The target is a DUF3775 domain-containing protein from Thiohalomonas denitrificans.

Target sequence: MIELNPDIVRAVIERAREFQAQDSVVFPDEQTIPSDDAEWAMQVVAGHDEDTVLEEGRTLIDDLEPDQQVTLMALMWVGRGDFAPEEWEEALEQGRDLYADNTADILFSTPMVSDYLEEGLAALGYQE

Starting nanobody binder, numbered sequentially: EVQLVESGGGLVQAGGSLRLSCVASGIIFLNGAMAWYRQPPGNERDWVATISRGSTVYADSVKGRFTVSRDNAKNTLYLQMNSLEPEDTATYYCWDNDRPIWGQGTLVTVSS

Predicted complex (target, then binder):
């Protein structure tokens, strides 16, 4: 049983999916990984409407209580297969050890995070 | 097996600088979210900084003094620490969300 309303998780899923679908924004060279993230970020087109989607998703996550943010991280890890569903308490313990003001940044920078969150909900018995 | 190995720790005088490195071994260049944490002696682990694609964020206590960066060609995460204070004394760990895994830590001691 997760201590976070699944509808909140689904809202995060929608925000992450919207943000990551905008990754269709043209990158100068998708086959070449830049030497550092700051250089890569400066190649992204400034002023794109993705900033609004990102801000809404960031606010949604940042307004959650710390235990709820931990739950999101644990759901992603279970959905990605880093922990089995029966290892849910272990995933929560790792999330508590890691918890900081960086949950939204980690989630939105994780490729396929929306799918992992959906899989995590399903693995724990939530399929809506 | 993938491992994260921190290095660059040591003894430094207050006001000094150190650069920590975290090298990923095994298979993969680092392209997801990574972070630095530190554990002061006898205290809980504290977050220091996070780097992801497109952003870097810092804890307030280190902002302006520490800089996180990443060299994907070398599979290396860096933490440049300037204007070090005795309160920065801790074991510093890197963490990678892609597996997720922790490094073994490197000790930084800042003397007054």
């Amino acid at each position: 049983m997760i201590e976070l309303n699944p509808d909140i998780v689904r809202a995060v899923i929608e925000r992450a999916r919207e943000f990551q679908a905008q990754d269709s924004v043209v990158f100068p060279d998708e086959q070449t990984i830049p030497s550092d993230d700051a250089e890569w970020a400066m190649q992204v087109v400034a002023g794109h409407d993705e900033d609004t989607v990102l801000e809404e998703g960031r606010t949604l996550i940042d307004d959650l209580e710390p235990d709820q943010q931990v739950t999101l991280m644990a759901l992603m890890w279970v959905g990605r297969g880093d922990f089995a569903p029966e290892e849910w308490e272990e995933a929560l313990e790792q999330g508590r050890d890691l918890y900081a003001d960086n949950t939204a940044d980690i989630l939105f920078s994780t490729p396929m995070v929306s799918d992992y969150l959906e899989e995590g909900l399903a693995a724990l018995g939530y399929q809506e | 097996e993938v491992q994260l190995v921190e290095s660059g720790g040591g003894l430094v005088q207050a006001g000094g600088s150190l650069r920590l490195s975290c090298v990923a071994s095994g298979i993969i260049f680092l392209n997801g979210a990574m972070a630095w944490y530190r554990q002061p002696p006898g205290n809980e682990r504290d977050w220091v900084a996070t780097i992801s694609r497109g952003s870097t964020v810092y804890a307030d206590s280190v902002k302006g003094r520490f800089t996180v960066s990443r060299d994907n060609a070398k599979n290396t995460l860096y933490l440049q620490m300037n204007s070090l204070e005795p309160e920065d004394t801790a074991t510093y760990y890197c963490w990678d969300n892609d597996r997720p895994i922790w490094g073994q830590g490197t000790l930084v001691t800042v003397s007054s």

All structures and effects are computed, and none has been measured by experiment.

The first design combines Gly54Tyr and Val57Asn in CDR2 with Asn97Val in CDR3, and predicted binding deteriorates. Neither it nor the starting nanobody can be placed reliably on the target, so no contacts explain the loss. The start remains the parent sequence, meaning the best design so far, on which new edits are made and judged.

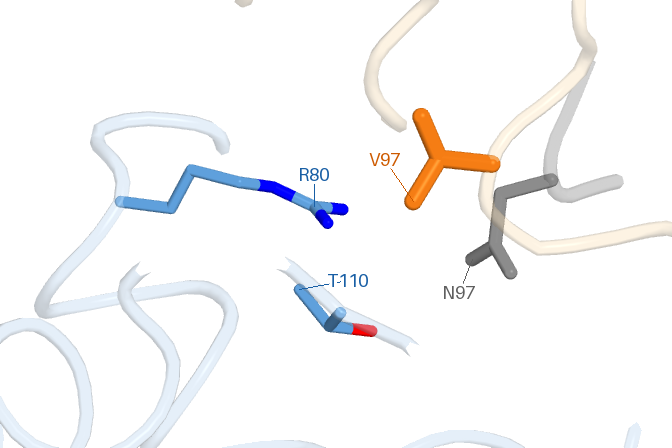
Asn97Val, with the old side chain (gray) overlaid on the new (orange) near target Arg80 and Thr110 (blue). Only one of the repeated predictions is pictured each time, with dashes for its possible hydrogen bonds; a bond that most other predictions lack is treated as absent in the text.

After Asn97Gly alone, the binder is predicted to bind more loosely. Its position is again uncertain, but the result suggests that the CDR3 asparagine contributes something that a flexible glycine cannot.

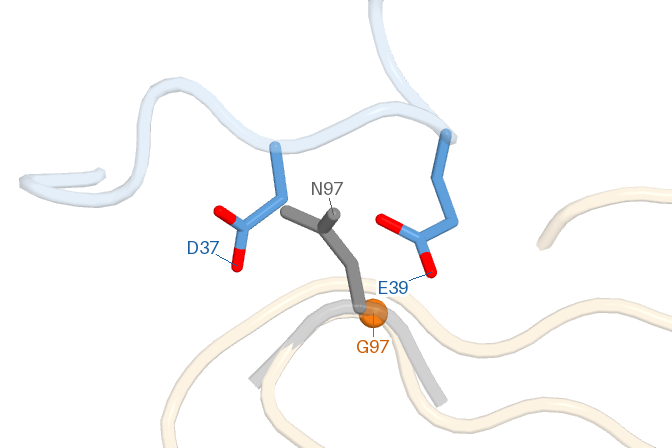
Asn97Gly near target Asp37 and Glu39, with the parent overlaid on the new pose.

Ser52Gly and Gly54Leu in CDR2, together with Asn97Arg, make predicted binding weaker. No dependable complex emerges, and the CDR2 edits cannot be judged separately from another replacement of Asn97.

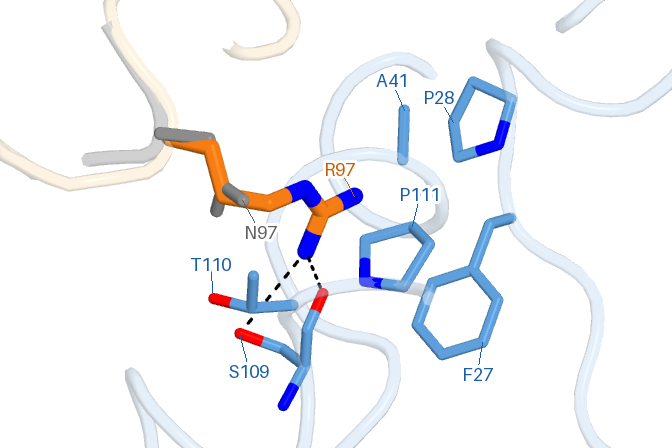
Asn97Arg near target Phe27, Pro28 and Thr110, with the parent overlaid on the new pose.

Gly54Phe alone is flagged as a predicted affinity gain. The binder now takes a well-defined position, with the new ring against target Phe19, His48, Asp105, Phe108 and Ser109. Phenylalanine plausibly anchors CDR2 by covering a partly aromatic patch that glycine cannot fill. This design becomes the parent sequence.

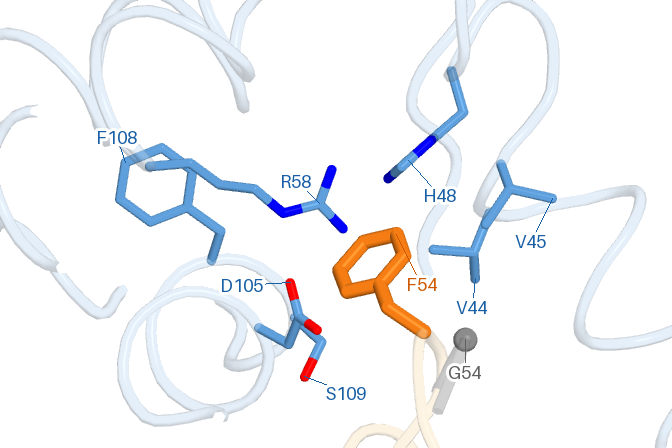
Gly54Phe near target His48, Phe108 and Ser109, with the parent overlaid on the new pose.

One would expect a design with Arg53Lys, Phe54Asp and Trp95Phe to bind far more weakly than the parent sequence. It no longer settles on the target. Aspartate puts a charge where the CDR2 ring sat, while phenylalanine shrinks the CDR3 side chain that met target Trp77, Gln94 and Leu98. Either could hurt, though no edit is isolated.

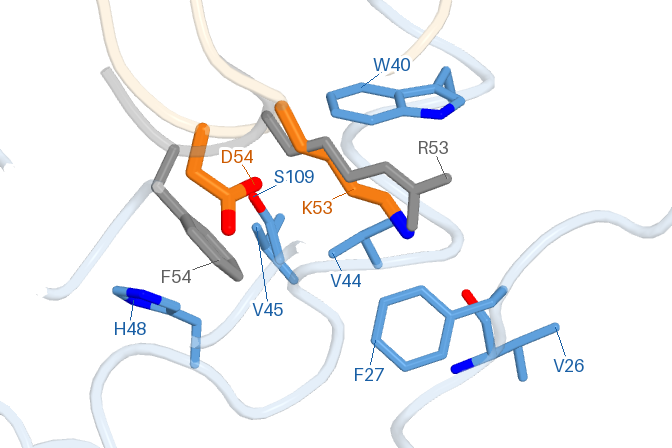
Phe54Asp and Arg53Lys laid onto the parent's pose, near target Phe27, Trp40 and His48.

After Arg53Val and Val57Leu in CDR2 and Asp98Glu in CDR3, predicted binding improves. Val53 gives up arginine's packing against target Phe27 and Trp40, and Glu98 only grazes target Arg80. The longer Leu57 moves from target Ala100 to Asn102 and Asp105, while binder Thr50 and Trp95 gain contact with target Asn102 and Ile106, respectively. A closer fit along this stretch may outweigh the lost contacts. All three edits are carried forward.

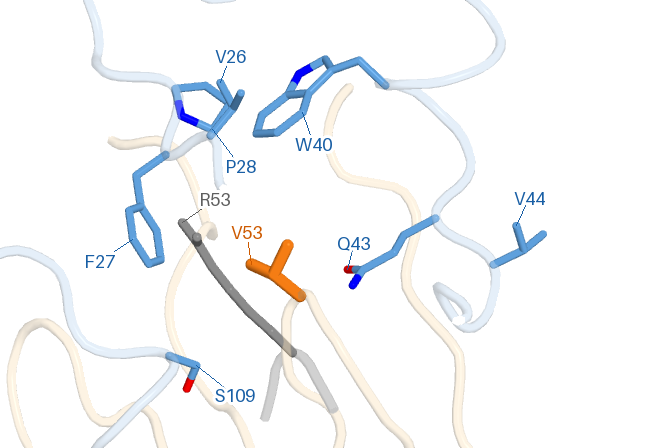
Arg53Val near target Phe27, Trp40 and Ser109.

With Thr50Ser in CDR2, the binder is expected to hold the target more loosely. Serine keeps the hydrogen bond to target Asn102 but no longer packs against it, suggesting a role for threonine's methyl group. Binder Asn97 also loses its hydrogen bond to target Thr110, and new contacts elsewhere apparently do not compensate.

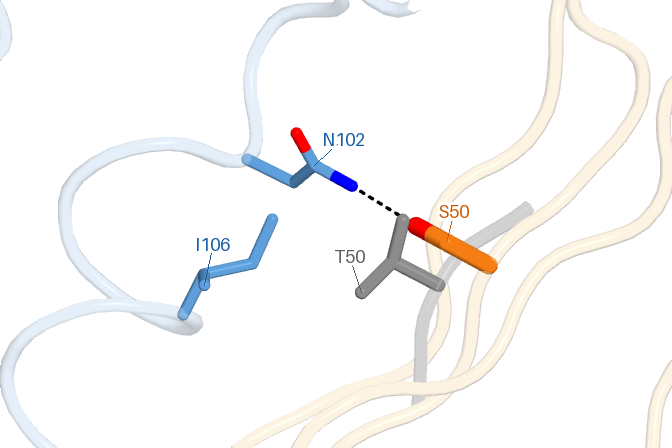
Thr50Ser near target Asn102 and Ile106.

Phe54Pro, Leu57Ser and Glu98Tyr make modelled binding weaker. In the parent sequence, Phe54 lies against target Phe19, Val25, Phe27, His48 and Ser109, whereas proline merely brushes target His48 and Leu54. Ser57 likewise loses most of leucine's contact. The reduced CDR2 packing probably outweighs a new hydrogen bond from the Tyr98 backbone to target Arg80.

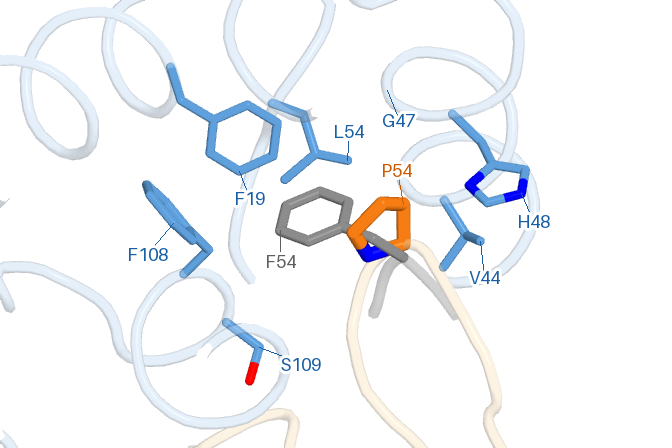
Phe54Pro near target Phe19, His48 and Leu54.

Ala33Pro in CDR1 is flagged as roughly neutral for predicted affinity. Proline rests against target Ile106 as alanine does, and an added contact between binder Trp47 and target Asn102 brings no evident benefit. The parent sequence keeps alanine.

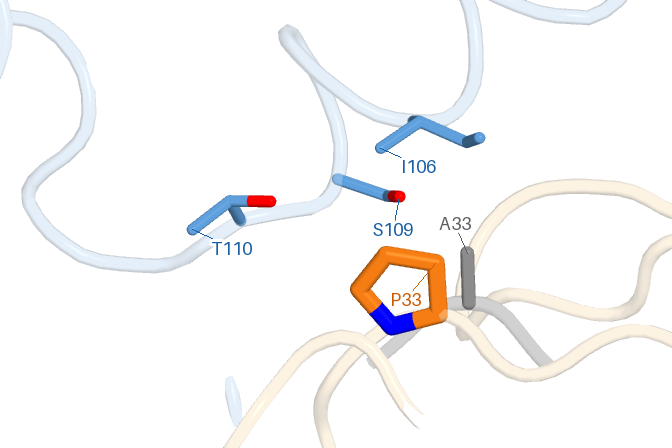
Ala33Pro near target Ile106, Ser109 and Thr110.

One would expect the design with Glu98Tyr alone to bind more weakly. Both side chains make only marginal contact with target Arg80. Binder Trp95 loses its packing against target Trp77, although other contacts form. Losing a negative charge near the arginine may matter, but the contacts give no clear explanation.

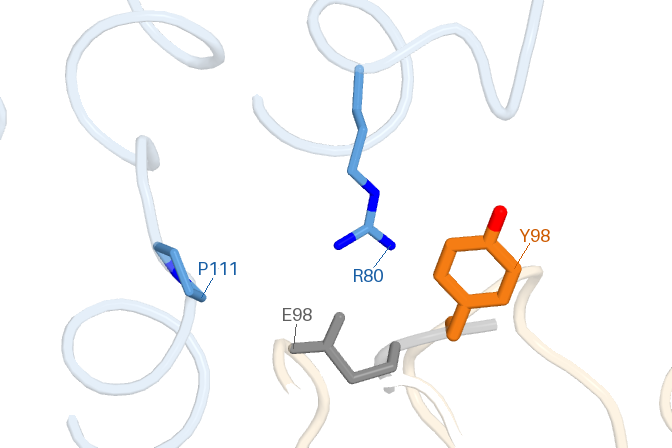
Glu98Tyr near target Arg80 and Pro111.

After Ile28His and Phe29His in CDR1 and Asn97Arg in CDR3, predicted binding deteriorates sharply, and the binder's placement becomes uncertain. In the parent sequence, Ile28 has no stable contact and Phe29 lies along target Pro28, Asp29, Glu30 and Ile33. Asn97 hydrogen-bonds to target Trp77 and Thr110, and through its backbone to Arg80. A long, charged arginine may not fit there, though the histidines could share the blame.

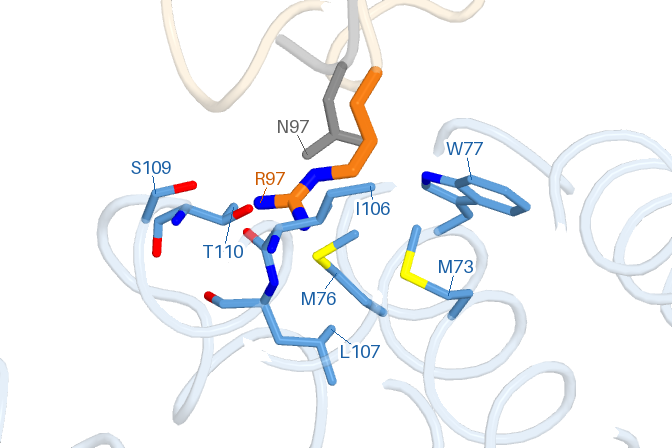
Asn97Arg laid onto the parent's pose, near target Trp77, Ile106 and Thr110.

After Phe29Leu, Phe54Gln and Ser55Asn, the binder is predicted to bind more loosely. Leu29 loses steady contact with the target. Gln54 trades the ring's broad packing for contact with target Leu54 and a hydrogen bond to the Asp105 backbone, while Asn55 loses serine's hydrogen bond to that aspartate. The CDR2 losses are a plausible cause.

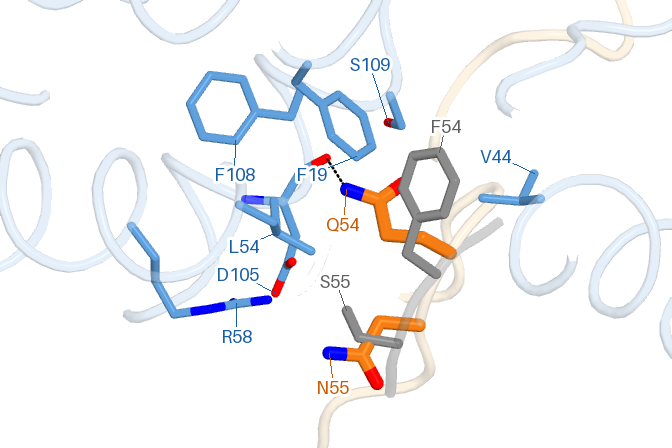
Phe54Gln and Ser55Asn near target Leu54, Arg58 and Asp105.

Thr50Tyr makes predicted binding far weaker. Tyrosine touches more of the target, reaching Asn102, Asp105 and Ile106 and hydrogen-bonding to the Ile106 backbone, but it loses the hydrogen bond to Asn102. Taken with the serine result, this suggests that the site suits a short, branched side chain with a well-placed hydroxyl.

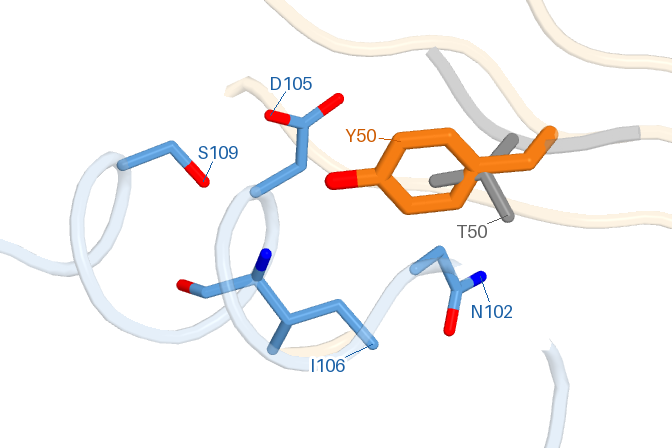
Thr50Tyr near target Asn102, Asp105 and Ile106.

The CDR1 edits Phe29Ser, Asn31Phe and Gly32Tyr are flagged as leaving computed affinity about the same. Positions 29 and 31 lose most of their contacts, including a hydrogen bond to the target Pro28 backbone. Tyr32 now bonds to that backbone and lies against target Phe27, Trp40 and Pro111, which may balance the losses. The edits are not carried forward.

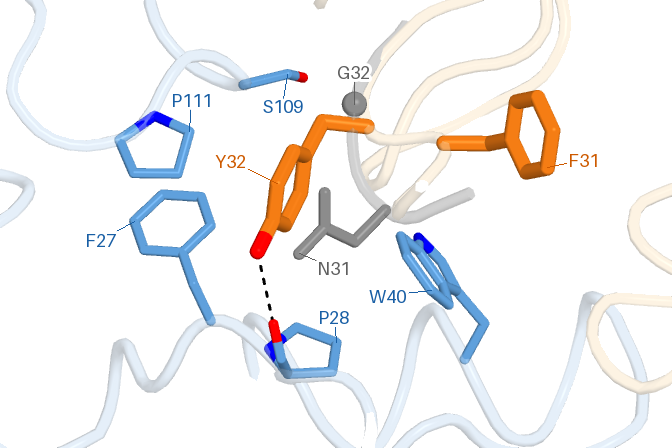
Gly32Tyr and Asn31Phe near target Phe27, Pro28 and Trp40.

One would expect a design with Ser52Arg and Trp95Ser to bind far more weakly, and it has no reliable position on the target. Arginine may crowd target Asp105 and Ser109, which Ser52 only skims. Ser95 lacks the indole ring that covers target Trp77, Leu98 and Ile106. The two effects cannot be separated.

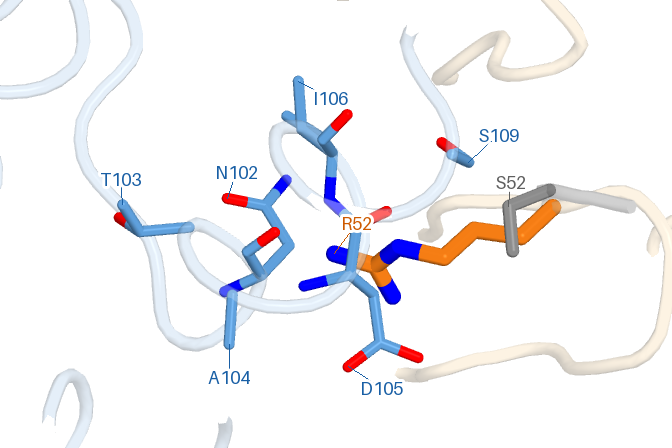
Ser52Arg laid onto the parent's pose, near target Asn102, Asp105 and Ser109.

After Phe29Tyr, Ile51Leu and Asn97Ile, computed binding deteriorates greatly. Tyr29 retains contact only with target Ile33, and CDR2 position 51 has no stable contact before or after. Ile97 still meets target Ile106, but the hydrogen bonds to target Trp77, Thr110 and Arg80 disappear. Replacing a polar amide with a hydrocarbon seems the likeliest cause.

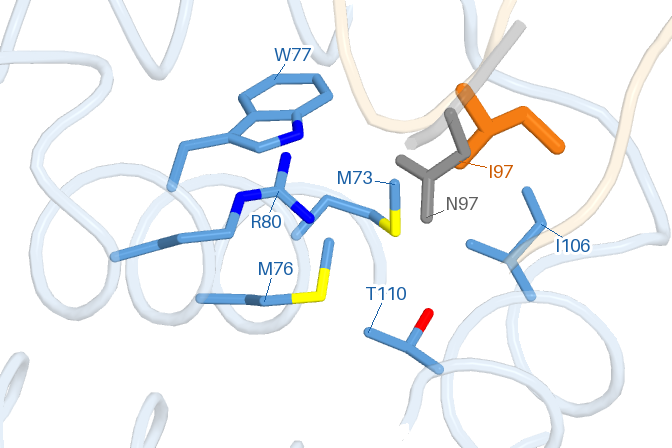
Asn97Ile near target Trp77, Arg80, Ile106 and Thr110.

With Phe29Val alone, the binder is predicted to bind much as before. Valine loses the ring's contacts with target Pro28, Asp29, Glu30 and Ile33, so these appear to add little. This also points toward the accompanying edits as the cause of earlier losses involving position 29. The parent sequence is unchanged.

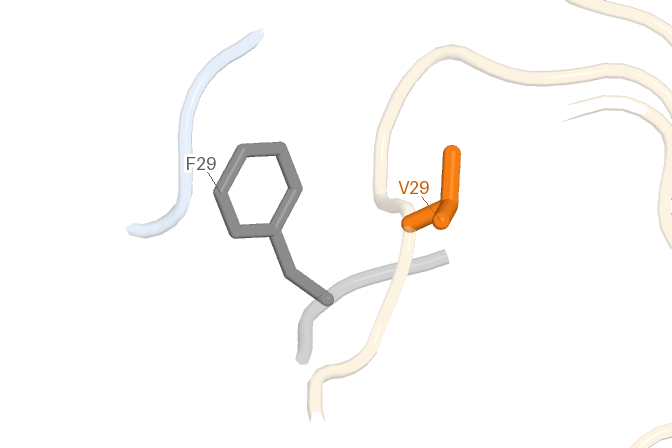
Phe29Val, with the parent overlaid on the new pose and no target residue close enough to draw.

Ser52Thr in CDR2 and Pro100Leu in CDR3 make predicted binding far stronger. With its extra methyl group, Thr52 packs against target Asp105 and Ser109, which serine scarcely reaches. Leu100 keeps proline's partners, target Trp77 and Asp82, and may let the loop adjust, since the Glu98 backbone gains a hydrogen bond to target Arg80. Binder Ala33, Thr50 and Trp95 each lose some packing. Neither edit can be credited alone, and both are kept.

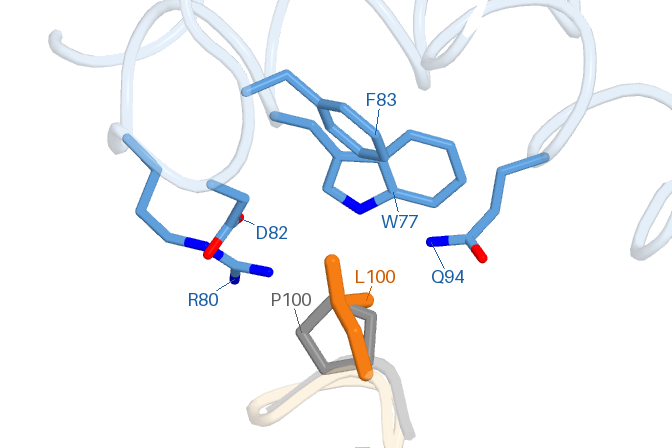
Pro100Leu near target Trp77, Arg80 and Asp82.

This design is the best overall and is predicted to bind far better than the start. It carries Ser52Thr, Arg53Val, Gly54Phe, Val57Leu, Asp98Glu and Pro100Leu.

Final sequence: EVQLVESGGGLVQAGGSLRLSCVASGIIFLNGAMAWYRQPPGNERDWVATITVFSTLYADSVKGRFTVSRDNAKNTLYLQMNSLEPEDTATYYCWDNERLIWGQGTLVTVSS

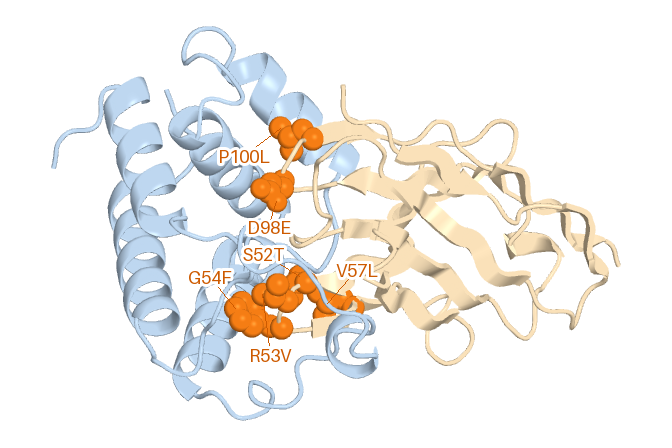
The final complex, with the target pale blue, the binder pale orange and side chains that differ from the start as orange spheres.

The predictions favor a binder that grips this target mainly through CDR2 and CDR3. The clearest preference is for phenylalanine at position 54, against target Phe19, His48 and Phe108. Nearby, they favor the small hydroxyl-bearing Thr50, Thr52 and Ser55 facing target Asn102, Asp105 and Ser109, with aliphatic Val53 and Leu57 alongside. Of these five, only position 50 is tested alone.

In CDR3, the favored design has a compact, polar Asn97 near target Arg80 and Ile106, and an acidic Glu98. Nonpolar Trp95 covers target Leu98, helped by framework Tyr37 and Trp102, while Leu100 meets target Trp77. CDR1 appears more tolerant of change.

The predictions argue against replacing binder Asn97, trimming or enlarging Thr50, and placing tyrosine at position 98. On the less direct evidence of combined edits, they also disfavor removing the Phe54 ring, shrinking Trp95 and putting arginine at position 52. More contact is not enough in itself, as the tyrosine at position 50 shows.